Antibody substitutions against a bacterial DUF7684 domain-containing protein

Target, the DUF7684 domain-containing protein from bacteria: MQLLVPSVLTHYGAPYLGVRPIQMSYAQKVIIHSKSGANNTLEALVEQFISDGVRFVAVAGKDCALIEDIIDEIVVGDGSDNTRFILTSSHPGESLEEVIQFVRIVTQGTGEPQLVEL
Starting binder, an antibody Fv with a heavy chain (HC) and a light chain (LC), each numbered sequentially from 1: VH: QVQLVQSGAEVKKPGSSVKVSCKASGGVSDLDESGWVRQAPGQGLEWVGSVFPIINLVNYARKFQGRVTITADKSSNIAYMELTSLRFEDTAVYYCARALPNNGEASTNYKQNYFEVWGQGTTVTVSS VL: QSALTQPPSASGSPGQSVTISCTGTYNDVSGRYPVSWYQQHAGKVPKLMIFENSKRPSGVPDRFSGSKSGNTASLTVSGLQAEDEADYYCSSLGEHGLTRVFGGGTKLTVL

The two are predicted to dock like this:
């Protein structure tokens, strides 16, 4: 019997009264599955990962190596903030199931990986 | 100038554990990556793992996952590597090494790091 | 199998140039990530010679140069001198950009 509650961290972070949807915090380990490749939403996404305390991001699918490089650049920013740190990996040619199994054994961060699609 | 001094040689039996220390002195920083690299007799260099003390991040080579623990004590500037369930093939010189921050500042893209400073090495011999 | 492949040996006479190659076995190893080179004399600790593919630390002579093209990095030692006789290791990131890897090493002999 599977007793494990999904390890997706939840965070009620909406700053405004009643008119905005409830925001959920990202899990400490995230898998970006890129179906369409990099797009202009990536910077906002990575800033949210940093704000939510994401520790590890794996990238799979289309342009995953390029997307990983972009994430690393966003995390570094201008280099002045040493608290900004996310460990990243890219998985060219691997199936999503292979990446999930890989991320489950990663020790940087706790809980089950959360899937995010691009 | 950063200097790294390691603990002395160890002779261990198979199945036991070893803990090697690495004390840093001179311009040290919590921003440094503290890495461990080993070299078996007559063999090449092999990365074991690294720790980034400021963010409590540890990263290990896959073959050592589950047998190695790398830690750092920021107050004493000592890094440690403990290897358990020792085997004959773990006989090697174990080096600590430091990747210093770019321009002495902030956030590190660890993928750009390189080991600039090395300790003298600690010989670990696994023998019955 | 190492993720970075180097020839096991190289040689040259004093004054000549020798190039040591370092070729990645994964798409995102030496092709995407910076390569560094380390020199190790017999019985000594490794010393950084090249970082970020082609940069020299202070104190490394300019006869040591590095380059990278595609999935292959190169270390060139020009004006070869007797003291250049050593083992040379390339290093970069390997599996998925997470682990550090070293090439198998190249023993450089000065004839």

Both the structures and the binding effects described here are computed predictions, not laboratory measurements.

1. Trial 1 combines three HC substitutions in CDR-H2: F52Y, N56D and V58I. The variant is predicted to bind about as well as the starting design, which stays the baseline. Neither F52 nor Y52 holds a steady contact with the target. N56 grazes target R55, and D56 grazes both R55 and Q108. V58 makes a backbone hydrogen bond to Q108 that is absent with I58. One possible reading is that an acidic side chain near the basic R55 offsets that lost bond.

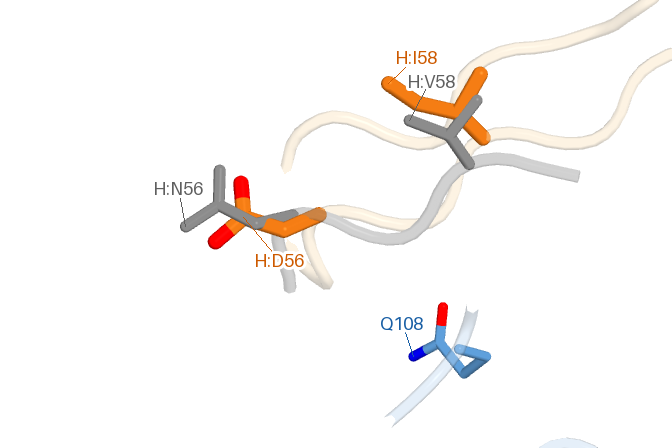
Close-up of HC V58I and N56D near target Q108, with the old side chains in gray, the new ones in orange and the target's residues in blue. These views use one predicted model apiece and draw its polar contacts as dashes; the text goes by what most predictions agree on, which may be fewer bonds.

2. Trial 2 makes one substitution, HC A106R in CDR-H3. It is predicted to bind better than the baseline and becomes the new baseline. A106 packs against target G79 and N82. R106 instead pairs backbone to backbone with G79, while its side chain hydrogen-bonds to the backbone of R84. The modelled pose shifts: HC N109 gains a hydrogen bond to D72, but HC L57 loses its packing on F85 and Q108, and V58 loses its backbone bond to Q108. A likely reason for the net gain is that arginine's long, polar side chain can form a bond that alanine's cannot.

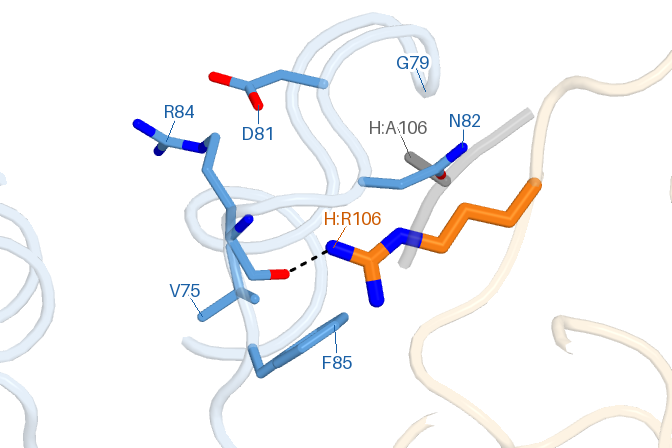
Close-up of HC A106R, with the old binder laid onto the new pose, near target G79, N82 and R84.

3. Trial 3 pairs two CDR-H3 substitutions, HC P101F + N113R. The pair is predicted to bind far more tightly, and it becomes the baseline. Before the change, neither position has a steady target contact. Afterwards F101 packs on target N82 and F85, while R113 still touches nothing steadily. The pose shifts again, so that HC F52 now packs on L87 and HC I54 on R55, although R106 gives up its backbone pairing with G79. The large aromatic ring at 101 probably helps by covering F85, but the two substitutions are never tested apart, so the credit can't be divided.

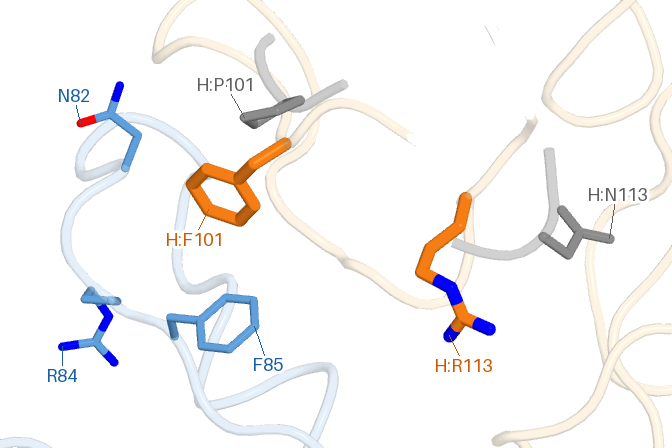
Close-up of HC P101F and N113R, with the old binder laid onto the new pose, near target N82, R84 and F85.

4. Trial 4 returns to CDR-H2 with HC F52Y alone. This time the substitution is predicted to bind far more weakly, and the baseline stands. F52 now packs on target L87, and Y52 loses that contact. HC I54 and I55 also come away from R55 as the pose shifts. Tyrosine's added hydroxyl is probably a poor match for the greasy L87. That fits trial 1 as well, where position 52 had no steady contact to lose.

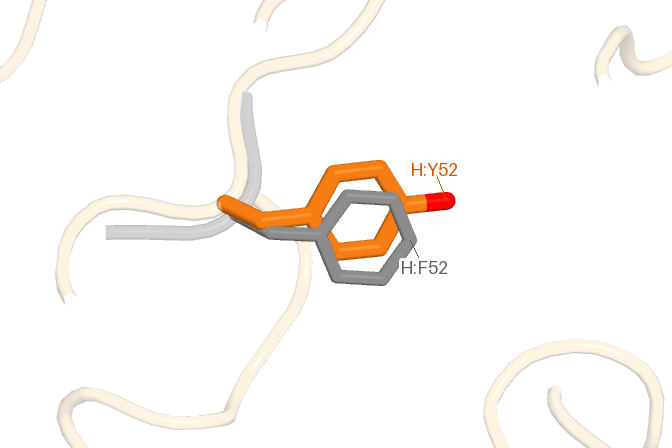
Close-up of HC F52Y, with the old binder laid onto the new pose and no target residue close enough to be drawn.

5. Trial 5 tests HC N103I in CDR-H3. Its predicted binding is far worse than the baseline's, so it is set aside. Neither N103 nor I103 makes a steady contact with the target, and the only listed change is that HC I54 stops packing on target R55. The contacts do not explain so large a drop.

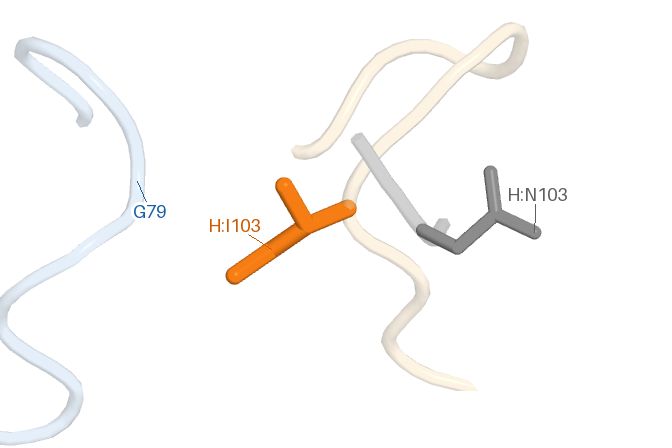
Close-up of HC N103I, with the old binder laid onto the new pose, near target G79.

6. Trial 6 joins HC I54L in CDR-H2, HC G104V in CDR-H3 and LC Y33G in CDR-L1. The trio is predicted to bind far worse, and the baseline is kept. I54 packs on target R55 and F85, whereas L54 only grazes N82. Position 104 has no steady contact either way. LC Y33 hydrogen-bonds to E68, a bond that glycine, having no side chain, cannot replace. That loss may contribute, but HC F52 also leaves L87 as the pose shifts, and the three substitutions are not separated.

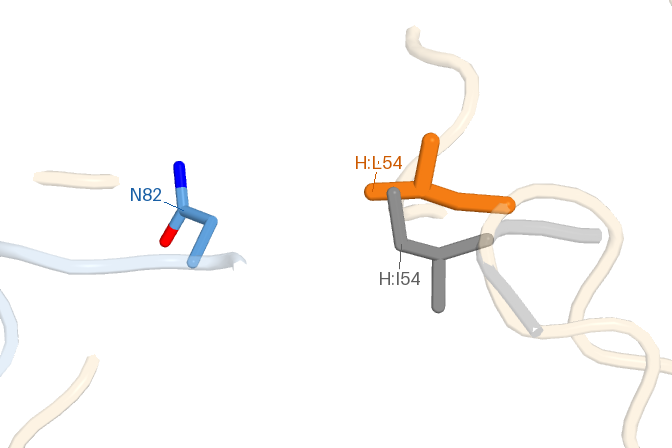
Close-up of HC I54L, with the old binder laid onto the new pose, near target N82.

7. Trial 7 combines HC V58I in CDR-H2 with HC Y110R in CDR-H3. Together they are predicted to bind far more weakly, so the baseline does not change. V58 pairs backbone to backbone with target V106; I58 bonds through its backbone to Q108 instead. Y110 packs on L87 and its side chain hydrogen-bonds to the backbone of T88, while R110 merely grazes L87. The pose shifts too, and HC I54 loses both R55 and F85. The lost tyrosine contacts may matter, but this pair alone cannot show how much.

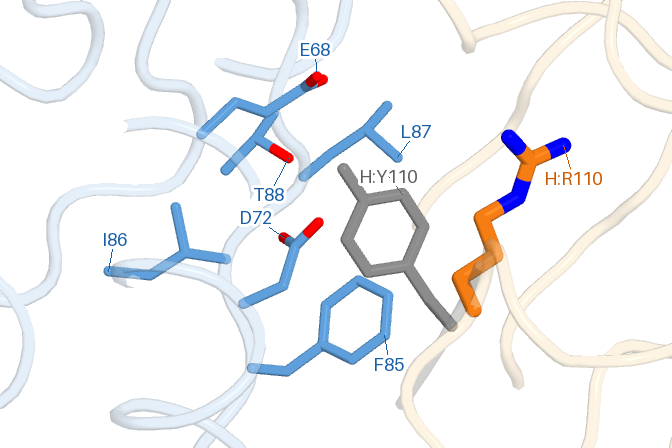
Close-up of HC Y110R near target E68, D72, L87 and T88.

8. Trial 8 groups HC N109D + Y110R, both in CDR-H3, with LC G97L in CDR-L3. The prediction is far weaker binding, and the baseline remains. In the baseline, N109 lightly touches target D72 and V76, Y110 holds L87 and T88, and LC G97 brushes T88. The variant's modelled complex is too uncertain for new contacts to be read. One plausible problem is that D109 places a negative charge near the acidic D72.

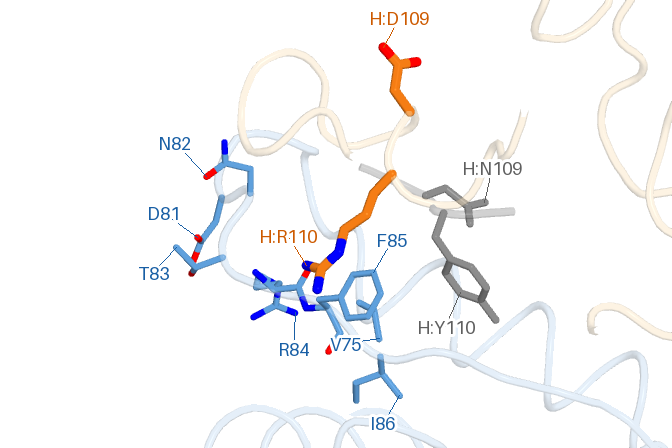
Close-up of HC Y110R and N109D, with the variant laid onto the earlier design's pose, near target V75, F85 and I86.

9. Trial 9 brings together HC F52L in CDR-H2, HC K111D in CDR-H3 and LC H96S in CDR-L3. The variant is predicted to bind far worse than the baseline, which is retained. Three anchors change at once. F52 packs on target L87; K111 forms salt bridges with E68 and D72 and hydrogen-bonds to T88; LC H96 hydrogen-bonds to H91 and E94 and packs on H91 and F102. No reliable pose emerges for the variant. Charge reversal at 111 is a likely contributor, since aspartate would face two acidic residues.

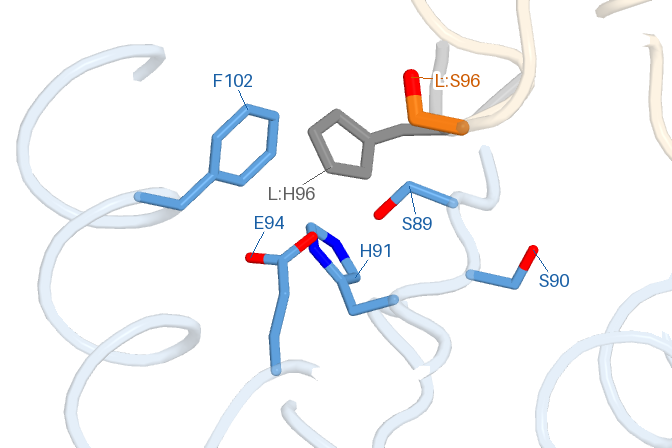
Close-up of LC H96S, with the variant laid onto the earlier design's pose, near target H91, E94 and F102.

10. Trial 10 changes three CDR-H3 positions: HC F101Y + R106S + Y110L. Predicted binding falls far below the baseline, which carries on. F101 packs on target N82 and F85, R106 only grazes G79 in this pose, and Y110 holds L87 and the backbone of T88. The new complex cannot be modelled with confidence, so its contacts offer no explanation, and the three effects cannot be told apart.

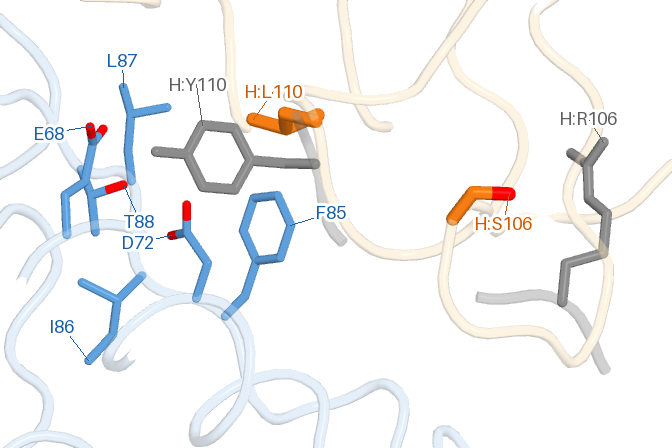
Close-up of HC Y110L and R106S near target E68, D72, L87 and T88.

11. Trial 11 makes HC L31A in CDR-H1 together with V58I and Y110R. This combination is predicted to bind more tightly than the baseline and replaces it. A31 still packs on target F85, I58 keeps the backbone pairing with V106, and LC L98 gains packing on L87. R110 again only grazes L87. Trial 7 tested V58I + Y110R on the same baseline without L31A and fared far worse, so L31A makes the difference in this setting. Perhaps the smaller alanine leaves room for the other two changes; L31A alone is untested.

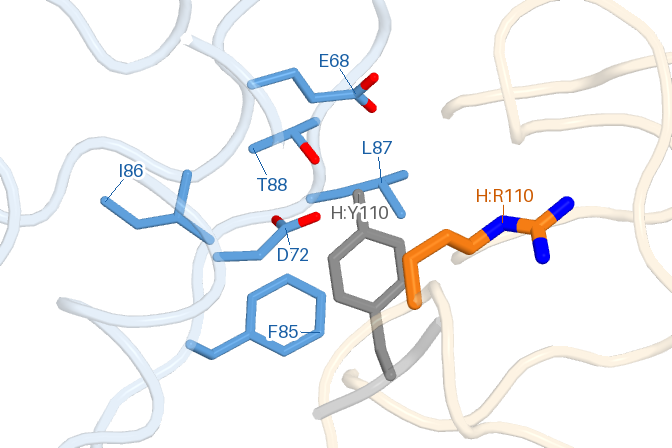
Close-up of HC Y110R near target E68, D72, L87 and T88.

12. Trial 12 makes the single CDR-H3 substitution HC R110L. It is predicted to bind far more weakly, and the baseline holds. R110 has only a light touch on target L87, and the leucine variant gives no dependable pose. The change removes a positive charge, but the visible contacts do not account for the size of the loss.

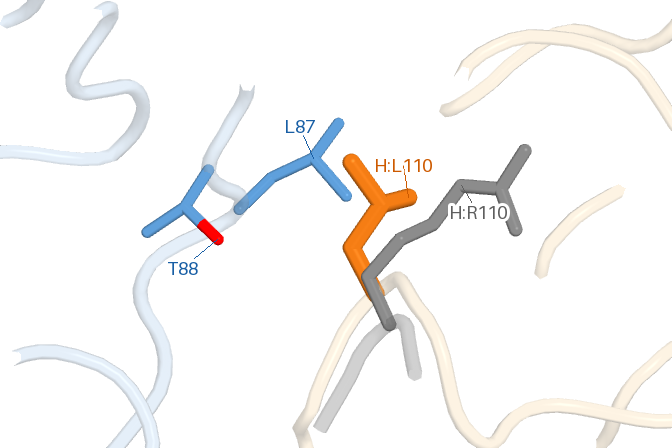
Close-up of HC R110L, with the variant laid onto the earlier design's pose, near target L87 and T88.

13. Trial 13 moves to the light chain with LC R32Q in CDR-L1. Its predicted binding is far worse, leaving the baseline in place. R32 forms salt bridges with target E68 and D69, hydrogen-bonds to S90 and packs on A65. Q32 keeps only the packing on A65. The likely reason is charge: neutral glutamine cannot form a salt bridge with the acidic residues. The pose also shifts, and HC F52 loses L87.

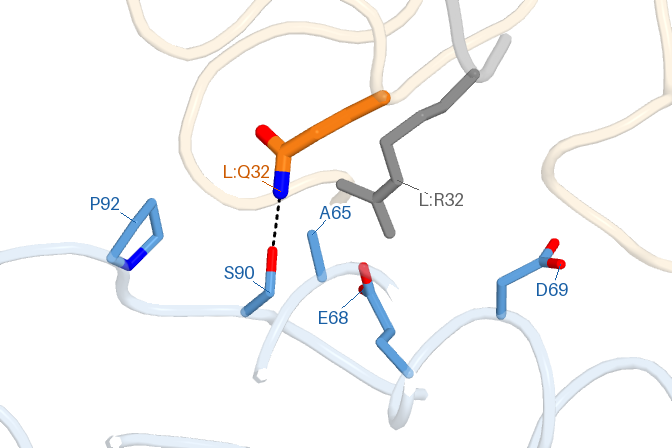
Close-up of LC R32Q near target A65, E68, D69 and S90.

14. Trial 14 pairs HC N102I in CDR-H3 with LC H96L in CDR-L3. The pair is predicted to bind far worse than the baseline, so neither change is kept. N102 packs on target N82, and LC H96 bonds to H91 and E94 while packing on H91 and F102. The altered complex is too poorly defined to compare. Leucine's side chain cannot hydrogen-bond, which may explain part of the loss.

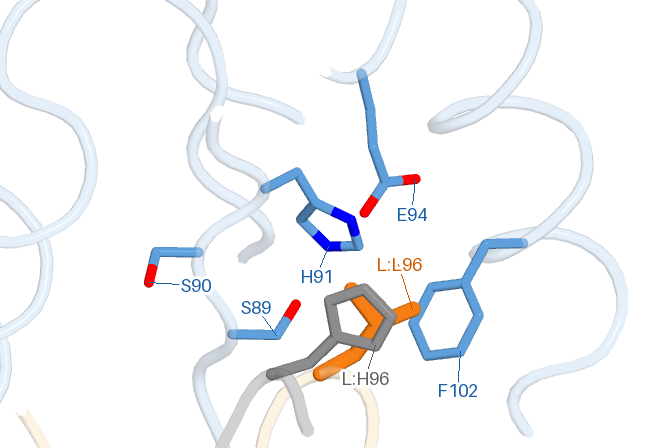
Close-up of LC H96L near target H91, E94 and F102.

15. Trial 15 combines HC A31Q in CDR-H1, I58E in CDR-H2 and F101D in CDR-H3. Far weaker binding is predicted, and the baseline stays. A31 packs on target F85, but Q31 packs on N82. I58 pairs with the backbone of V106, while E58 bonds through its backbone to Q108. F101 packs on N82 and F85; D101 keeps only a hydrogen bond to N82. A small, charged side chain is probably a poor substitute for an aromatic ring beside F85, though the three changes are not separated.

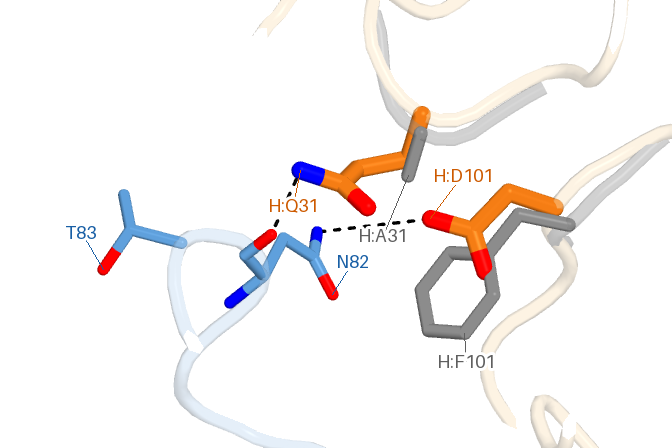
Close-up of HC F101D and A31Q, with the old binder laid onto the new pose, near target N82 and T83.

16. Trial 16 joins HC N109G in CDR-H3 with LC H96Y + L98F in CDR-L3. The variant is predicted to bind far more weakly, and the baseline is unchanged. N109 packs on target D72, LC H96 engages H91, E94 and F102, and LC L98 packs on L87, S89 and F102. No trustworthy pose is available afterwards. The bulkier rings at both light-chain positions may crowd this surface, but that remains a guess.

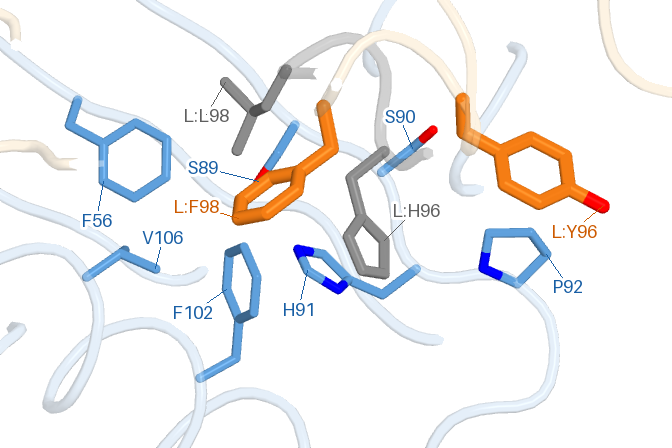
Close-up of LC H96Y and L98F, with the variant laid onto the earlier design's pose, near target S89, H91 and F102.

The best design overall is the one from trial 11, predicted to bind far better than the start. It carries HC L31A, V58I, P101F, A106R, Y110R and N113R.

Final binder: VH: QVQLVQSGAEVKKPGSSVKVSCKASGGVSDADESGWVRQAPGQGLEWVGSVFPIINLINYARKFQGRVTITADKSSNIAYMELTSLRFEDTAVYYCARALFNNGERSTNRKQRYFEVWGQGTTVTVSS VL: QSALTQPPSASGSPGQSVTISCTGTYNDVSGRYPVSWYQQHAGKVPKLMIFENSKRPSGVPDRFSGSKSGNTASLTVSGLQAEDEADYYCSSLGEHGLTRVFGGGTKLTVL

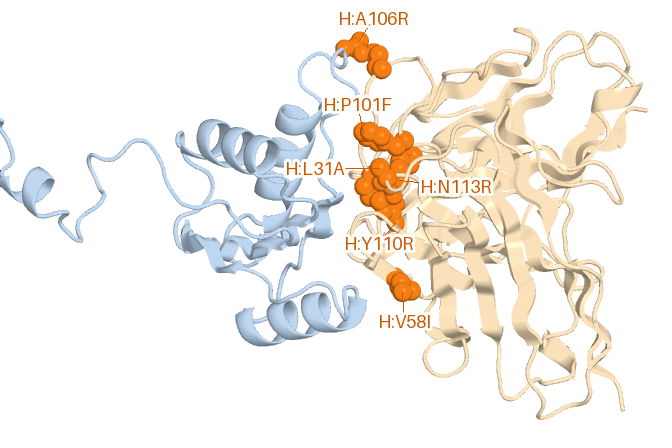
The whole final complex, with the target in pale blue, the binder in pale orange and the side chains that differ from the start as orange spheres.

What does this target want from a binder? The predictions favor positive charge facing its acidic patch of E68, D69 and D72. LC R32 is the clearest case, because R32Q alone is costly. HC K111 plays a similar part, though K111D was tried only in company.

Beside the patch, target F85 and L87 call for greasy or aromatic side chains. HC F52 should stay phenylalanine once it packs on L87. HC F101 looks valuable against F85, but its gain arrived together with N113R. HC I54 and L57 and LC L98 also pack here. HC 31 favors a small alanine when I58 and R110 are present.

At the target's loops, HC R106 is favored over alanine near G79. LC H96 both bonds and packs, and serine, leucine and tyrosine all accompany large predicted losses there, always alongside other changes. HC R110 suits the final design, yet the same residue fails without L31A, so it should be judged in context.

The predictions advise against removing positive charge near the acidic patch, adding polarity at HC 52, or replacing HC N103 with isoleucine, even though contacts do not explain that last result.